User: What chemical problem does this site pose for a nanobody?

Reply: The target is a fibronectin type-III domain-containing protein, and the site lies mostly on beta strands, where greasy and polar side chains sit close together. A binder must cover the greasy ones while giving hydrogen-bond partners to any polar groups it buries. All structures and rankings here are computed predictions, and none is an experimental measurement.

User: These are the sequences, each numbered sequentially rather than by an antibody scheme.

Target: MKIFQREMRYWLILAFLAITYFCTIVRGQVAPPTRLRYNVISHDSIQISWKAPRGKFGGYKLLVAPASGGKTNQLNLQNSATKAIIQGLLPEQNYTVQLIAYNKDKESKPAQGQFRSVY

Starting nanobody: QVQLVESGGGLVQAGGSLRLSCAASGFTDDDYNMHWYRQAPGKEREWVAAIIWDDGDTHYADSVKGRFTISRDNAKNTVYLQMNSLKPEDTAVYYCNVIKVGEDGYFERYWGQGTQVTVSA

A model of the two together, with the target as the first chain:
Amino acid sequence: MKIFQREMRYWLILAFLAITYFCTIVRGQVAPPTRLRYNVISHDSIQISWKAPRGKFGGYKLLVAPASGGKTNQLNLQNSATKAIIQGLLPEQNYTVQLIAYNKDKESKPAQGQFRSVY
Amino acid sequence: QVQLVESGGGLVQAGGSLRLSCAASGFTDDDYNMHWYRQAPGKEREWVAAIIWDDGDTHYADSVKGRFTISRDNAKNTVYLQMNSLKPEDTAVYYCNVIKVGEDGYFERYWGQGTQVTVSA
């Protein structure tokens, strides 16, 4: 009885996950990327890395801007990318990051983050 | 207490090689990036190379690509810089540098004392 109830819960969880995944594929929704991470490369550059979204998508838009306002730097990246290097950072500034996966005219929710550049 | 200790500097003729070491201690884990910087007399400190902890990727300044190799021994918490085909322009104090993300999402930066590299013509 107890073991049977555990197996029933596993099957219900698996069925729920399968239905959610199937509905996402059928509607053409784009899952967001996850796990933004930041690694300093040099005095004025940083590597941003992430986990690719599940499912099909066409590529990424990566938006990096000073938090104080100013020019947003946008990179368009292939769907195979899991990292990108941003150059030309000013020292000791706060930056905001948005990473959006897209397919044609559909966009995911952005993965959002921030970092403060170092010297 | 975090400590970074560089070693392996010295005097070498142009075309020669040196291997620098930087032993890191006082870190609670190994999720930090390691870098080499250098400062020549009368110049600002410049970045030389980096090794990224999570994927092991390496990056180099254009002036040293193909000549220098950064590597890391996680078991020893030590980073190395193998410097080949040395030029007089490589003369500088070389600094080990660790950068990691602090609890507030900002980078924390640690420096070693530096080791002198002198390349004679």

Each variant builds on the running best, and changes are always to the binder. What does glutamate in place of Asp57, in CDR2, do?

Reply: It ranks lower and is dropped. Neither it nor the starting design settles into a reliable pose, so contacts cannot explain why.

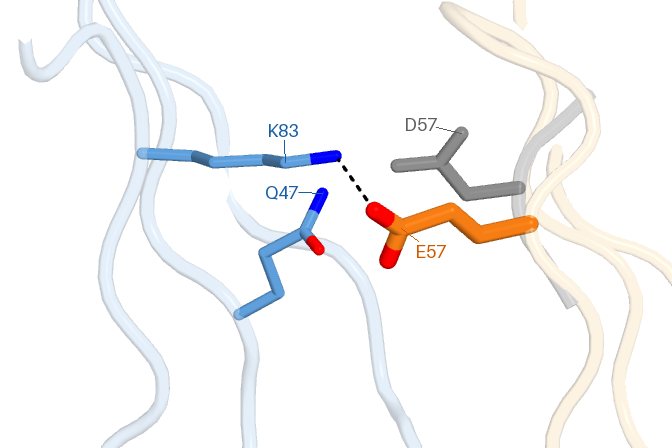
Glutamate in place of Asp57 near target Gln47 and Lys83, with the old side chain gray, the new one orange and target residues blue. Dashes in these pictures mark polar contacts in a single prediction; a bond that most other predictions lack is treated as absent in the text.

User: And glutamine in place of Arg109, in CDR3?

Reply: That ranks higher and becomes the running best. A credible pose appears, with Gln109 against target Val118. A neutral amide may suit that greasy neighbor better than a long, charged arginine.

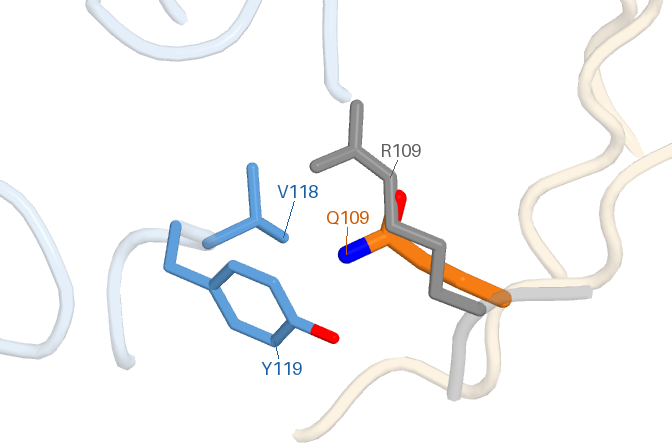
Glutamine in place of Arg109, with target Val118 and Tyr119.

User: What about valine in place of Ile52, in CDR2, with glutamate in place of Asp104, in CDR3?

Reply: The pair ranks lower. Ile52 touches target Asn39 and Ile41, whereas the shorter valine reaches only Asn39. Either acid at 104 just grazes target Gln114. The lost hydrophobic contact may outweigh a new hydrogen bond from binder His35 to the backbone of target Ile41.

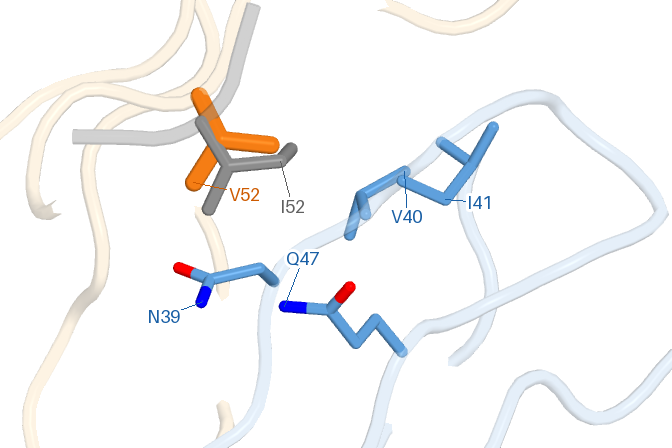
Valine in place of Ile52, with target Asn39 and Ile41.

User: Suppose CDR1 takes tryptophan in place of Asn33 and phenylalanine in place of His35, while CDR3 takes phenylalanine in place of Ile99 and leucine in place of Asp104?

Reply: This variant ranks far lower, with no dependable pose. In the running best, Asn33 hydrogen-bonds to target Asn39, His35 bonds to the backbone of target Val40, and Ile99 rests against Val40. Large rings plausibly crowd this strand and sacrifice those bonds, though no change can be singled out.

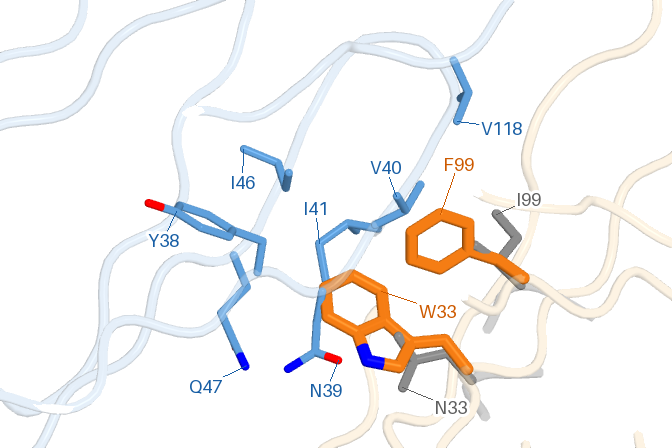
Tryptophan in place of Asn33 and phenylalanine in place of Ile99, laid onto the earlier pose near target Asn39 and Val40.

User: How about valine in place of Ile99 and proline in place of Glu103, both in CDR3?

Reply: Together they rank higher and are carried forward. Valine keeps the contact with target Val40. Proline gives up a salt bridge to target Arg37 and finds no lasting partner, while binder Asp55 gains a hydrogen bond to target Gln47. Proline may stiffen the loop usefully, but the two effects cannot be separated.

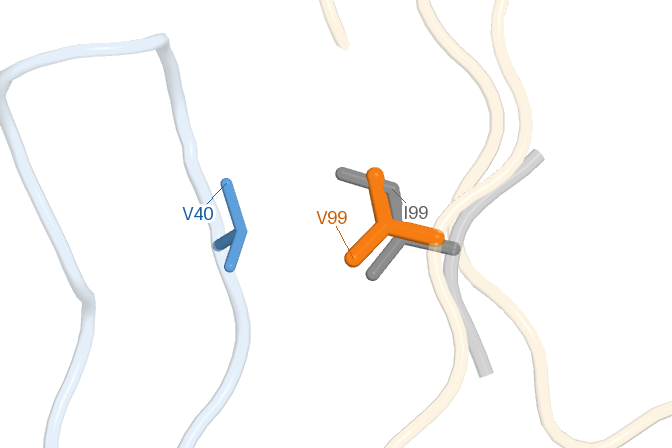
Valine in place of Ile99, with target Val40.

User: What happens with lysine in place of Ala50 and glycine in place of Asp54 in CDR2, plus glutamate in place of Asp104 and leucine in place of Gly105 in CDR3?

Reply: The design ranks far lower, and its placement becomes uncertain. Ala50 lies against target Ile41, probably an awkward spot for a long, charged lysine. Glycine cannot reproduce Asp54's salt bridge to target Arg37 or its hydrogen bond to target Asn39. The backbone bond between Gly105 and target Arg116 is no longer assured either.

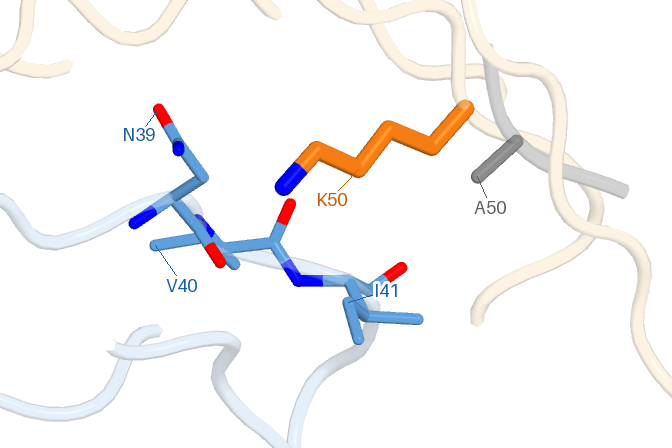
Lysine in place of Ala50, with target Asn39, Val40 and Ile41.

User: And isoleucine in place of Val101, in CDR3?

Reply: It ranks lower. Isoleucine presses against target Tyr38, which valine only brushes, but binder Asp55 loses its bond to target Gln47. In this setting, the extra bulk may shift the binder slightly.

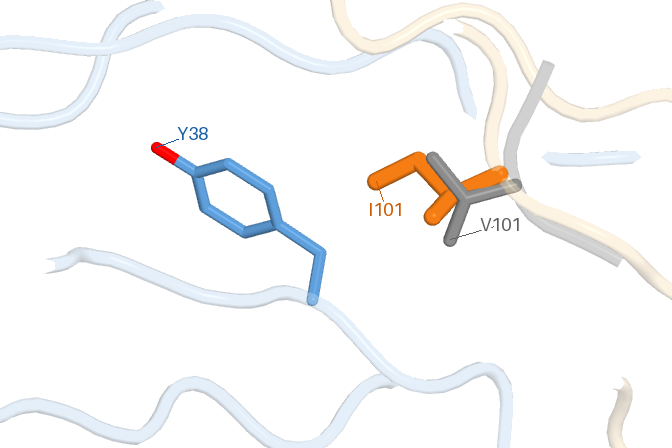
Isoleucine in place of Val101, with target Tyr38.

User: Consider glutamine in place of Asp54, aspartate in place of His59, leucine in place of Val99 and methionine in place of Phe107.

Reply: That combination ranks far lower and has no trustworthy pose. Phe107, in CDR3, covers a largely hydrophobic target patch: Tyr38, Val40, Ile46, Phe115, Arg116 and Val118. His59, in CDR2, leans on target Ile41, an unpromising neighbor for an acid. Position 54 also loses its charge and 99 grows, so the cause is unresolved.

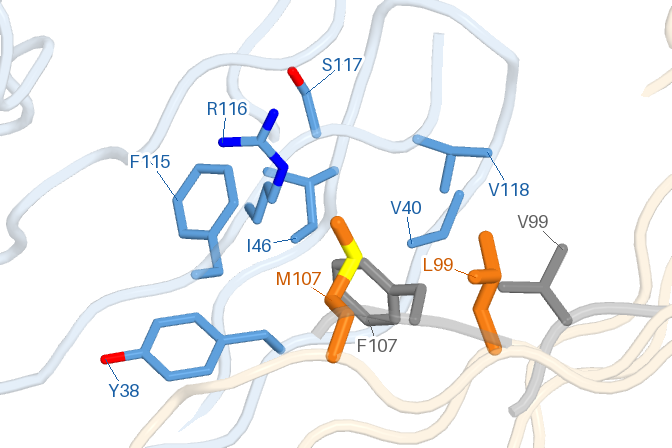
Methionine in place of Phe107 and leucine in place of Val99, with target Val40, Phe115 and Val118.

User: What does serine in place of Asp104 do?

Reply: It ranks about level, so the running best stands. Aspartate's faint touch on target Gln114 disappears, and binder His35 gains contact with target Ile41. The acid seems to contribute little.

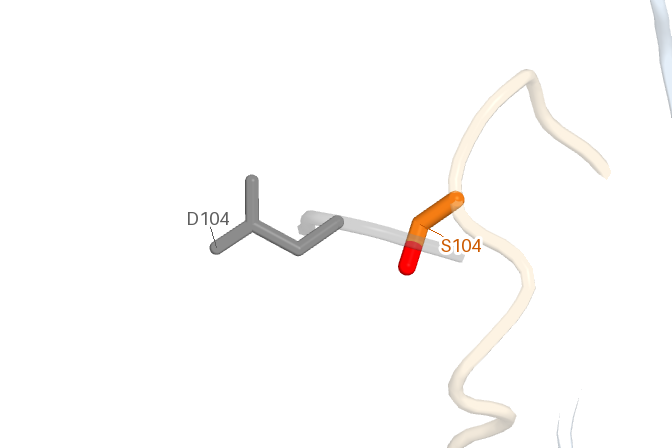
Serine in place of Asp104, with the old binder laid onto the new pose and no target residue near enough to draw.

User: What about tyrosine in place of Asp54, tryptophan in place of Asp57, phenylalanine in place of His59 and methionine in place of Val99?

Reply: These rank far lower, leaving no convincing pose. Aromatic rings cannot form the salt bridges that Asp54 and Asp57 make with target Arg37 and Lys83. Added bulk beside target Ile41 and Val40 may also hurt.

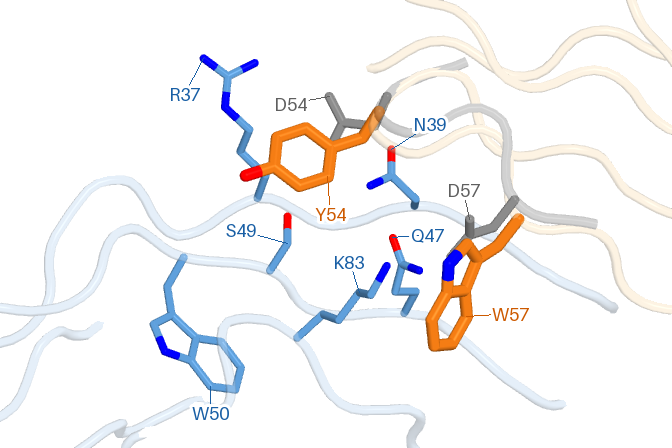
Tyrosine in place of Asp54 and tryptophan in place of Asp57, with target Arg37 and Lys83.

User: And arginine in place of His35 with tyrosine in place of Phe107?

Reply: The result ranks lower. His35 hydrogen-bonds to the target backbone at Val40 and Ile41, while arginine merely skims the surface. Tyrosine keeps only target Arg116 and Val118 from phenylalanine's patch. Binder Tyr37 gains a bond to the backbone of target Tyr119, but binder Ile52 and Tyr106 lose contact with target Ile41 and Arg116, respectively.

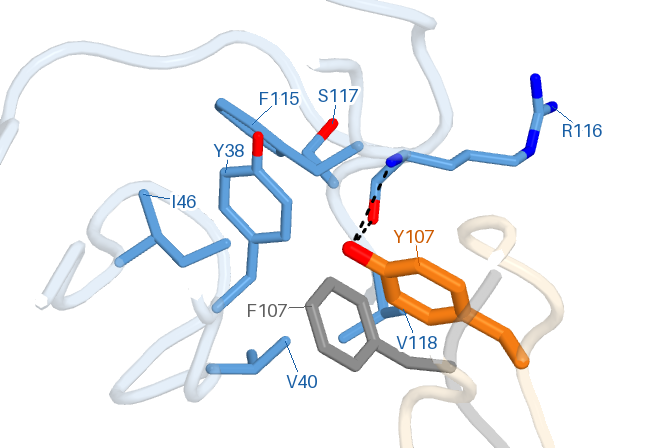
Tyrosine in place of Phe107, with target Phe115, Arg116 and Val118.

User: How does glutamate in place of Asp54 fare with methionine in place of Gly105?

Reply: The ranking is essentially unchanged, and neither is kept. Glutamate retains the bond to target Asn39 and trades the Arg37 salt bridge for a bond to target Ser49. Methionine preserves the backbone pairing with target Arg116 and adds contact with target Asn94, Gln114 and Phe115. Gains and losses may cancel.

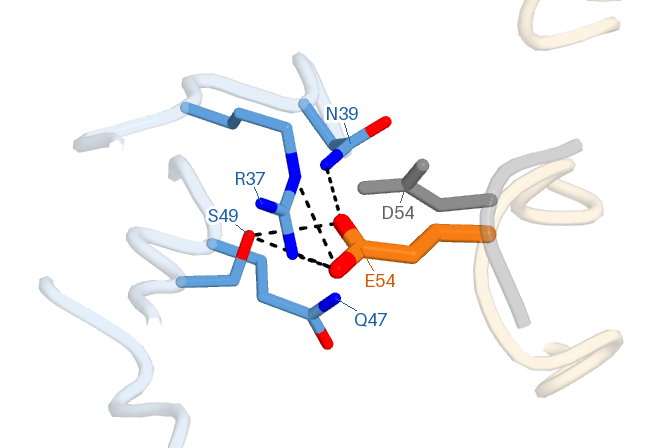
Glutamate in place of Asp54, with target Arg37, Asn39 and Ser49.

User: Take phenylalanine in place of Met34, in CDR1, with isoleucine in place of Val101, serine in place of Asp104 and proline in place of Phe107.

Reply: This set ranks higher and becomes the running best. Proline holds only target Arg116 and Val118, but Ile101 now meets target Tyr38 and Val40, and Ser104's backbone bonds to target Gln114. Binder His35 gains contact with target Val40, while binder Ile52 loses target Ile41. Neither residue at 34 makes steady target contact. Since Ile101 alone ranks lower, it may need the room that phenylalanine vacates at 107.

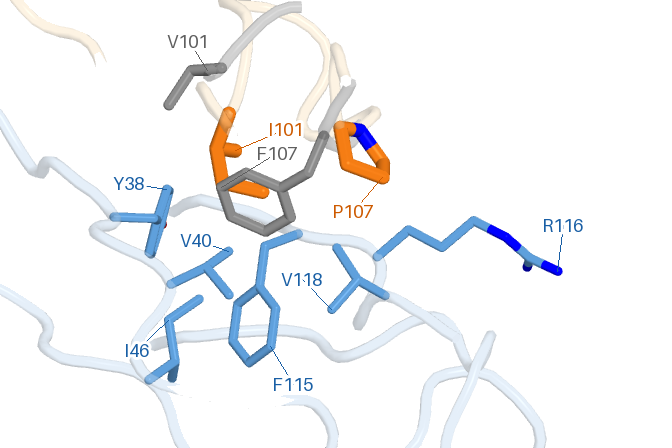
Proline in place of Phe107 and isoleucine in place of Val101, with target Tyr38, Val40 and Val118.

User: What about leucine in place of Ile52 and serine in place of Asp57?

Reply: They rank higher, and both are kept. Isoleucine here touches only target Asn39, whereas leucine also reaches Ile41 and Gln47. Serine surrenders the salt bridge to target Lys83 and only brushes Gln47. Leucine's wider coverage may explain the gain, though it is not tested alone.

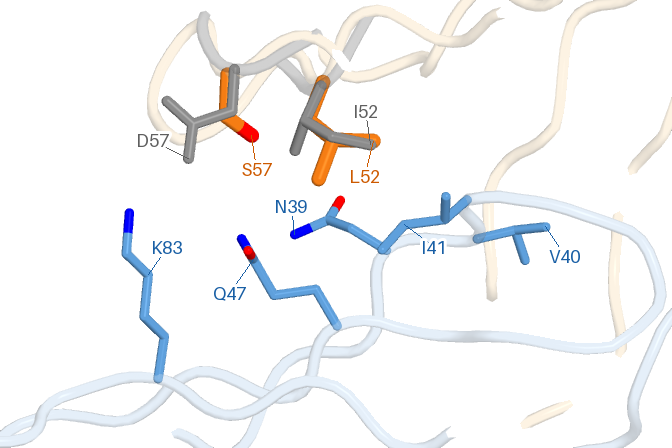
Leucine in place of Ile52 and serine in place of Asp57, with target Ile41, Gln47 and Lys83.

User: And glutamine in place of Asp54 with tyrosine in place of Gly105?

Reply: That variant ranks far lower. Glutamine keeps aspartate's bond to target Ser49 and adds one to Asn39. Tyrosine meets target Gln114 and retains the backbone bond to Arg116. However, binder Ser104 loses its bond to target Gln114, and binder His35 its side-on contact with target Val40. These shifts hardly explain so large a drop.

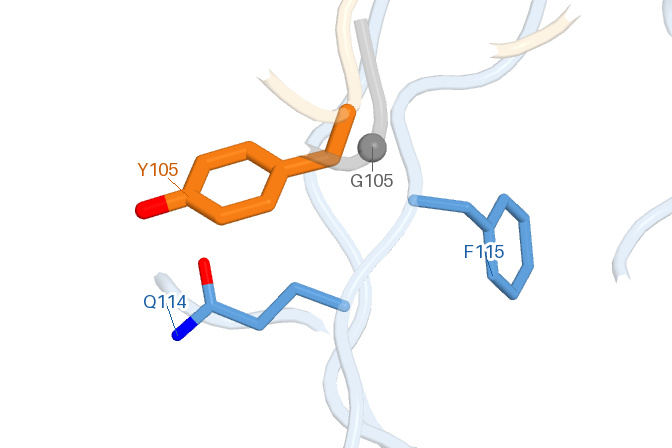
Tyrosine in place of Gly105, with target Gln114 and Phe115.

User: What comes of threonine in place of Leu52 and leucine in place of Ile101?

Reply: The two rank far lower. Leu101 keeps target Tyr38 and Val40, but the small, polar threonine scarcely reaches target Asn39 and Ile41. Binder His35 loses its bond to target Ile41, binder Ala50 its contact there, and binder Asp55 its bond to target Gln47, suggesting that this side of the interface loosens.

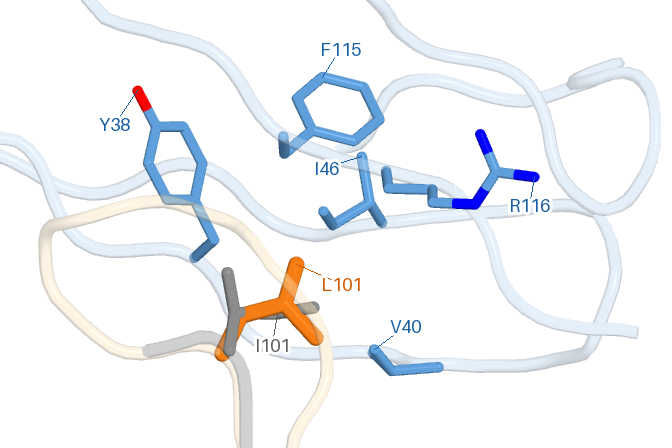
Leucine in place of Ile101, with target Tyr38 and Val40.

User: And isoleucine in place of Leu52 with valine in place of Ile101?

Reply: Restoring those starting residues ranks lower. Position 52 loses target Gln47, and 101 trades target Val40 for Asn39. Binder Gly102 gains a backbone bond with target Tyr38, but Ser104 loses its bond to target Gln114. The replaced pair seems to fill this surface better.

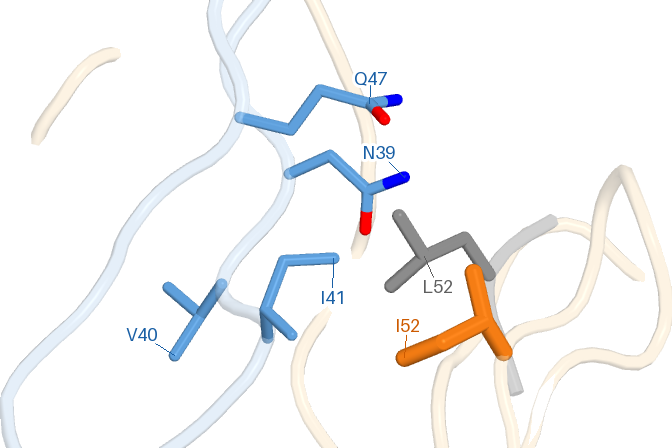
Isoleucine in place of Leu52, with target Asn39, Ile41 and Gln47.

User: Which design is best overall?

Reply: The one carrying Phe34, Leu52, Ser57, Val99, Ile101, Pro103, Ser104, Pro107 and Gln109. It ranks far higher than the start, with a confidently predicted interface.

Its sequence is: QVQLVESGGGLVQAGGSLRLSCAASGFTDDDYNFHWYRQAPGKEREWVAAILWDDGSTHYADSVKGRFTISRDNAKNTVYLQMNSLKPEDTAVYYCNVVKIGPSGYPEQYWGQGTQVTVSA

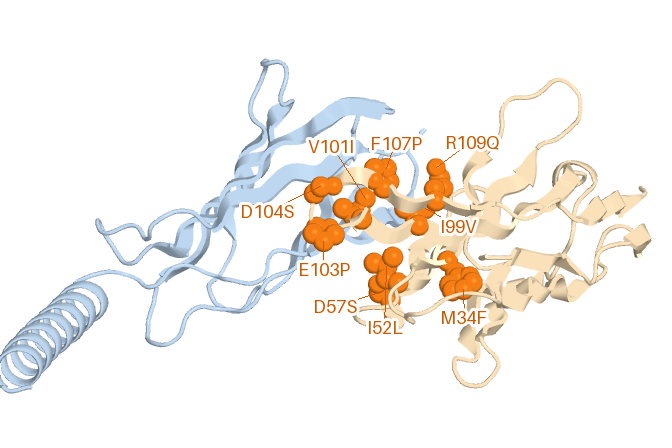
The whole final complex, with the target pale blue, the binder pale orange and side chains differing from the start as orange spheres.

User: So what does this target want from a binder?

Reply: The predictions favor modest side chains fitted closely around target Tyr38 to Ile41. Binder Val99 and Ile101 cover Val40, while Ala50, Leu52, His59 and framework Trp47 surround Ile41. Binder Asn33 hydrogen-bonds to target Asn39, and His35, Trp47 and Tyr37 bond to the target backbone.

At the polar edge, they favor acids, with binder Asp54 meeting target Ser49 and Asp55 meeting target Gln47 and Lys83. In CDR3, small Ser104 and Gly105 use their backbones to bond with target Gln114 and Arg116, while Tyr106, Pro107 and neutral Gln109 cover the stretch from target Arg116 to Val118.

They disfavor bulky or charged replacements at binder positions 33, 35, 50 and 59, larger residues at 99, smaller ones at 52, and removing the acid at 54. That evidence comes from combined changes, so each warning is tentative.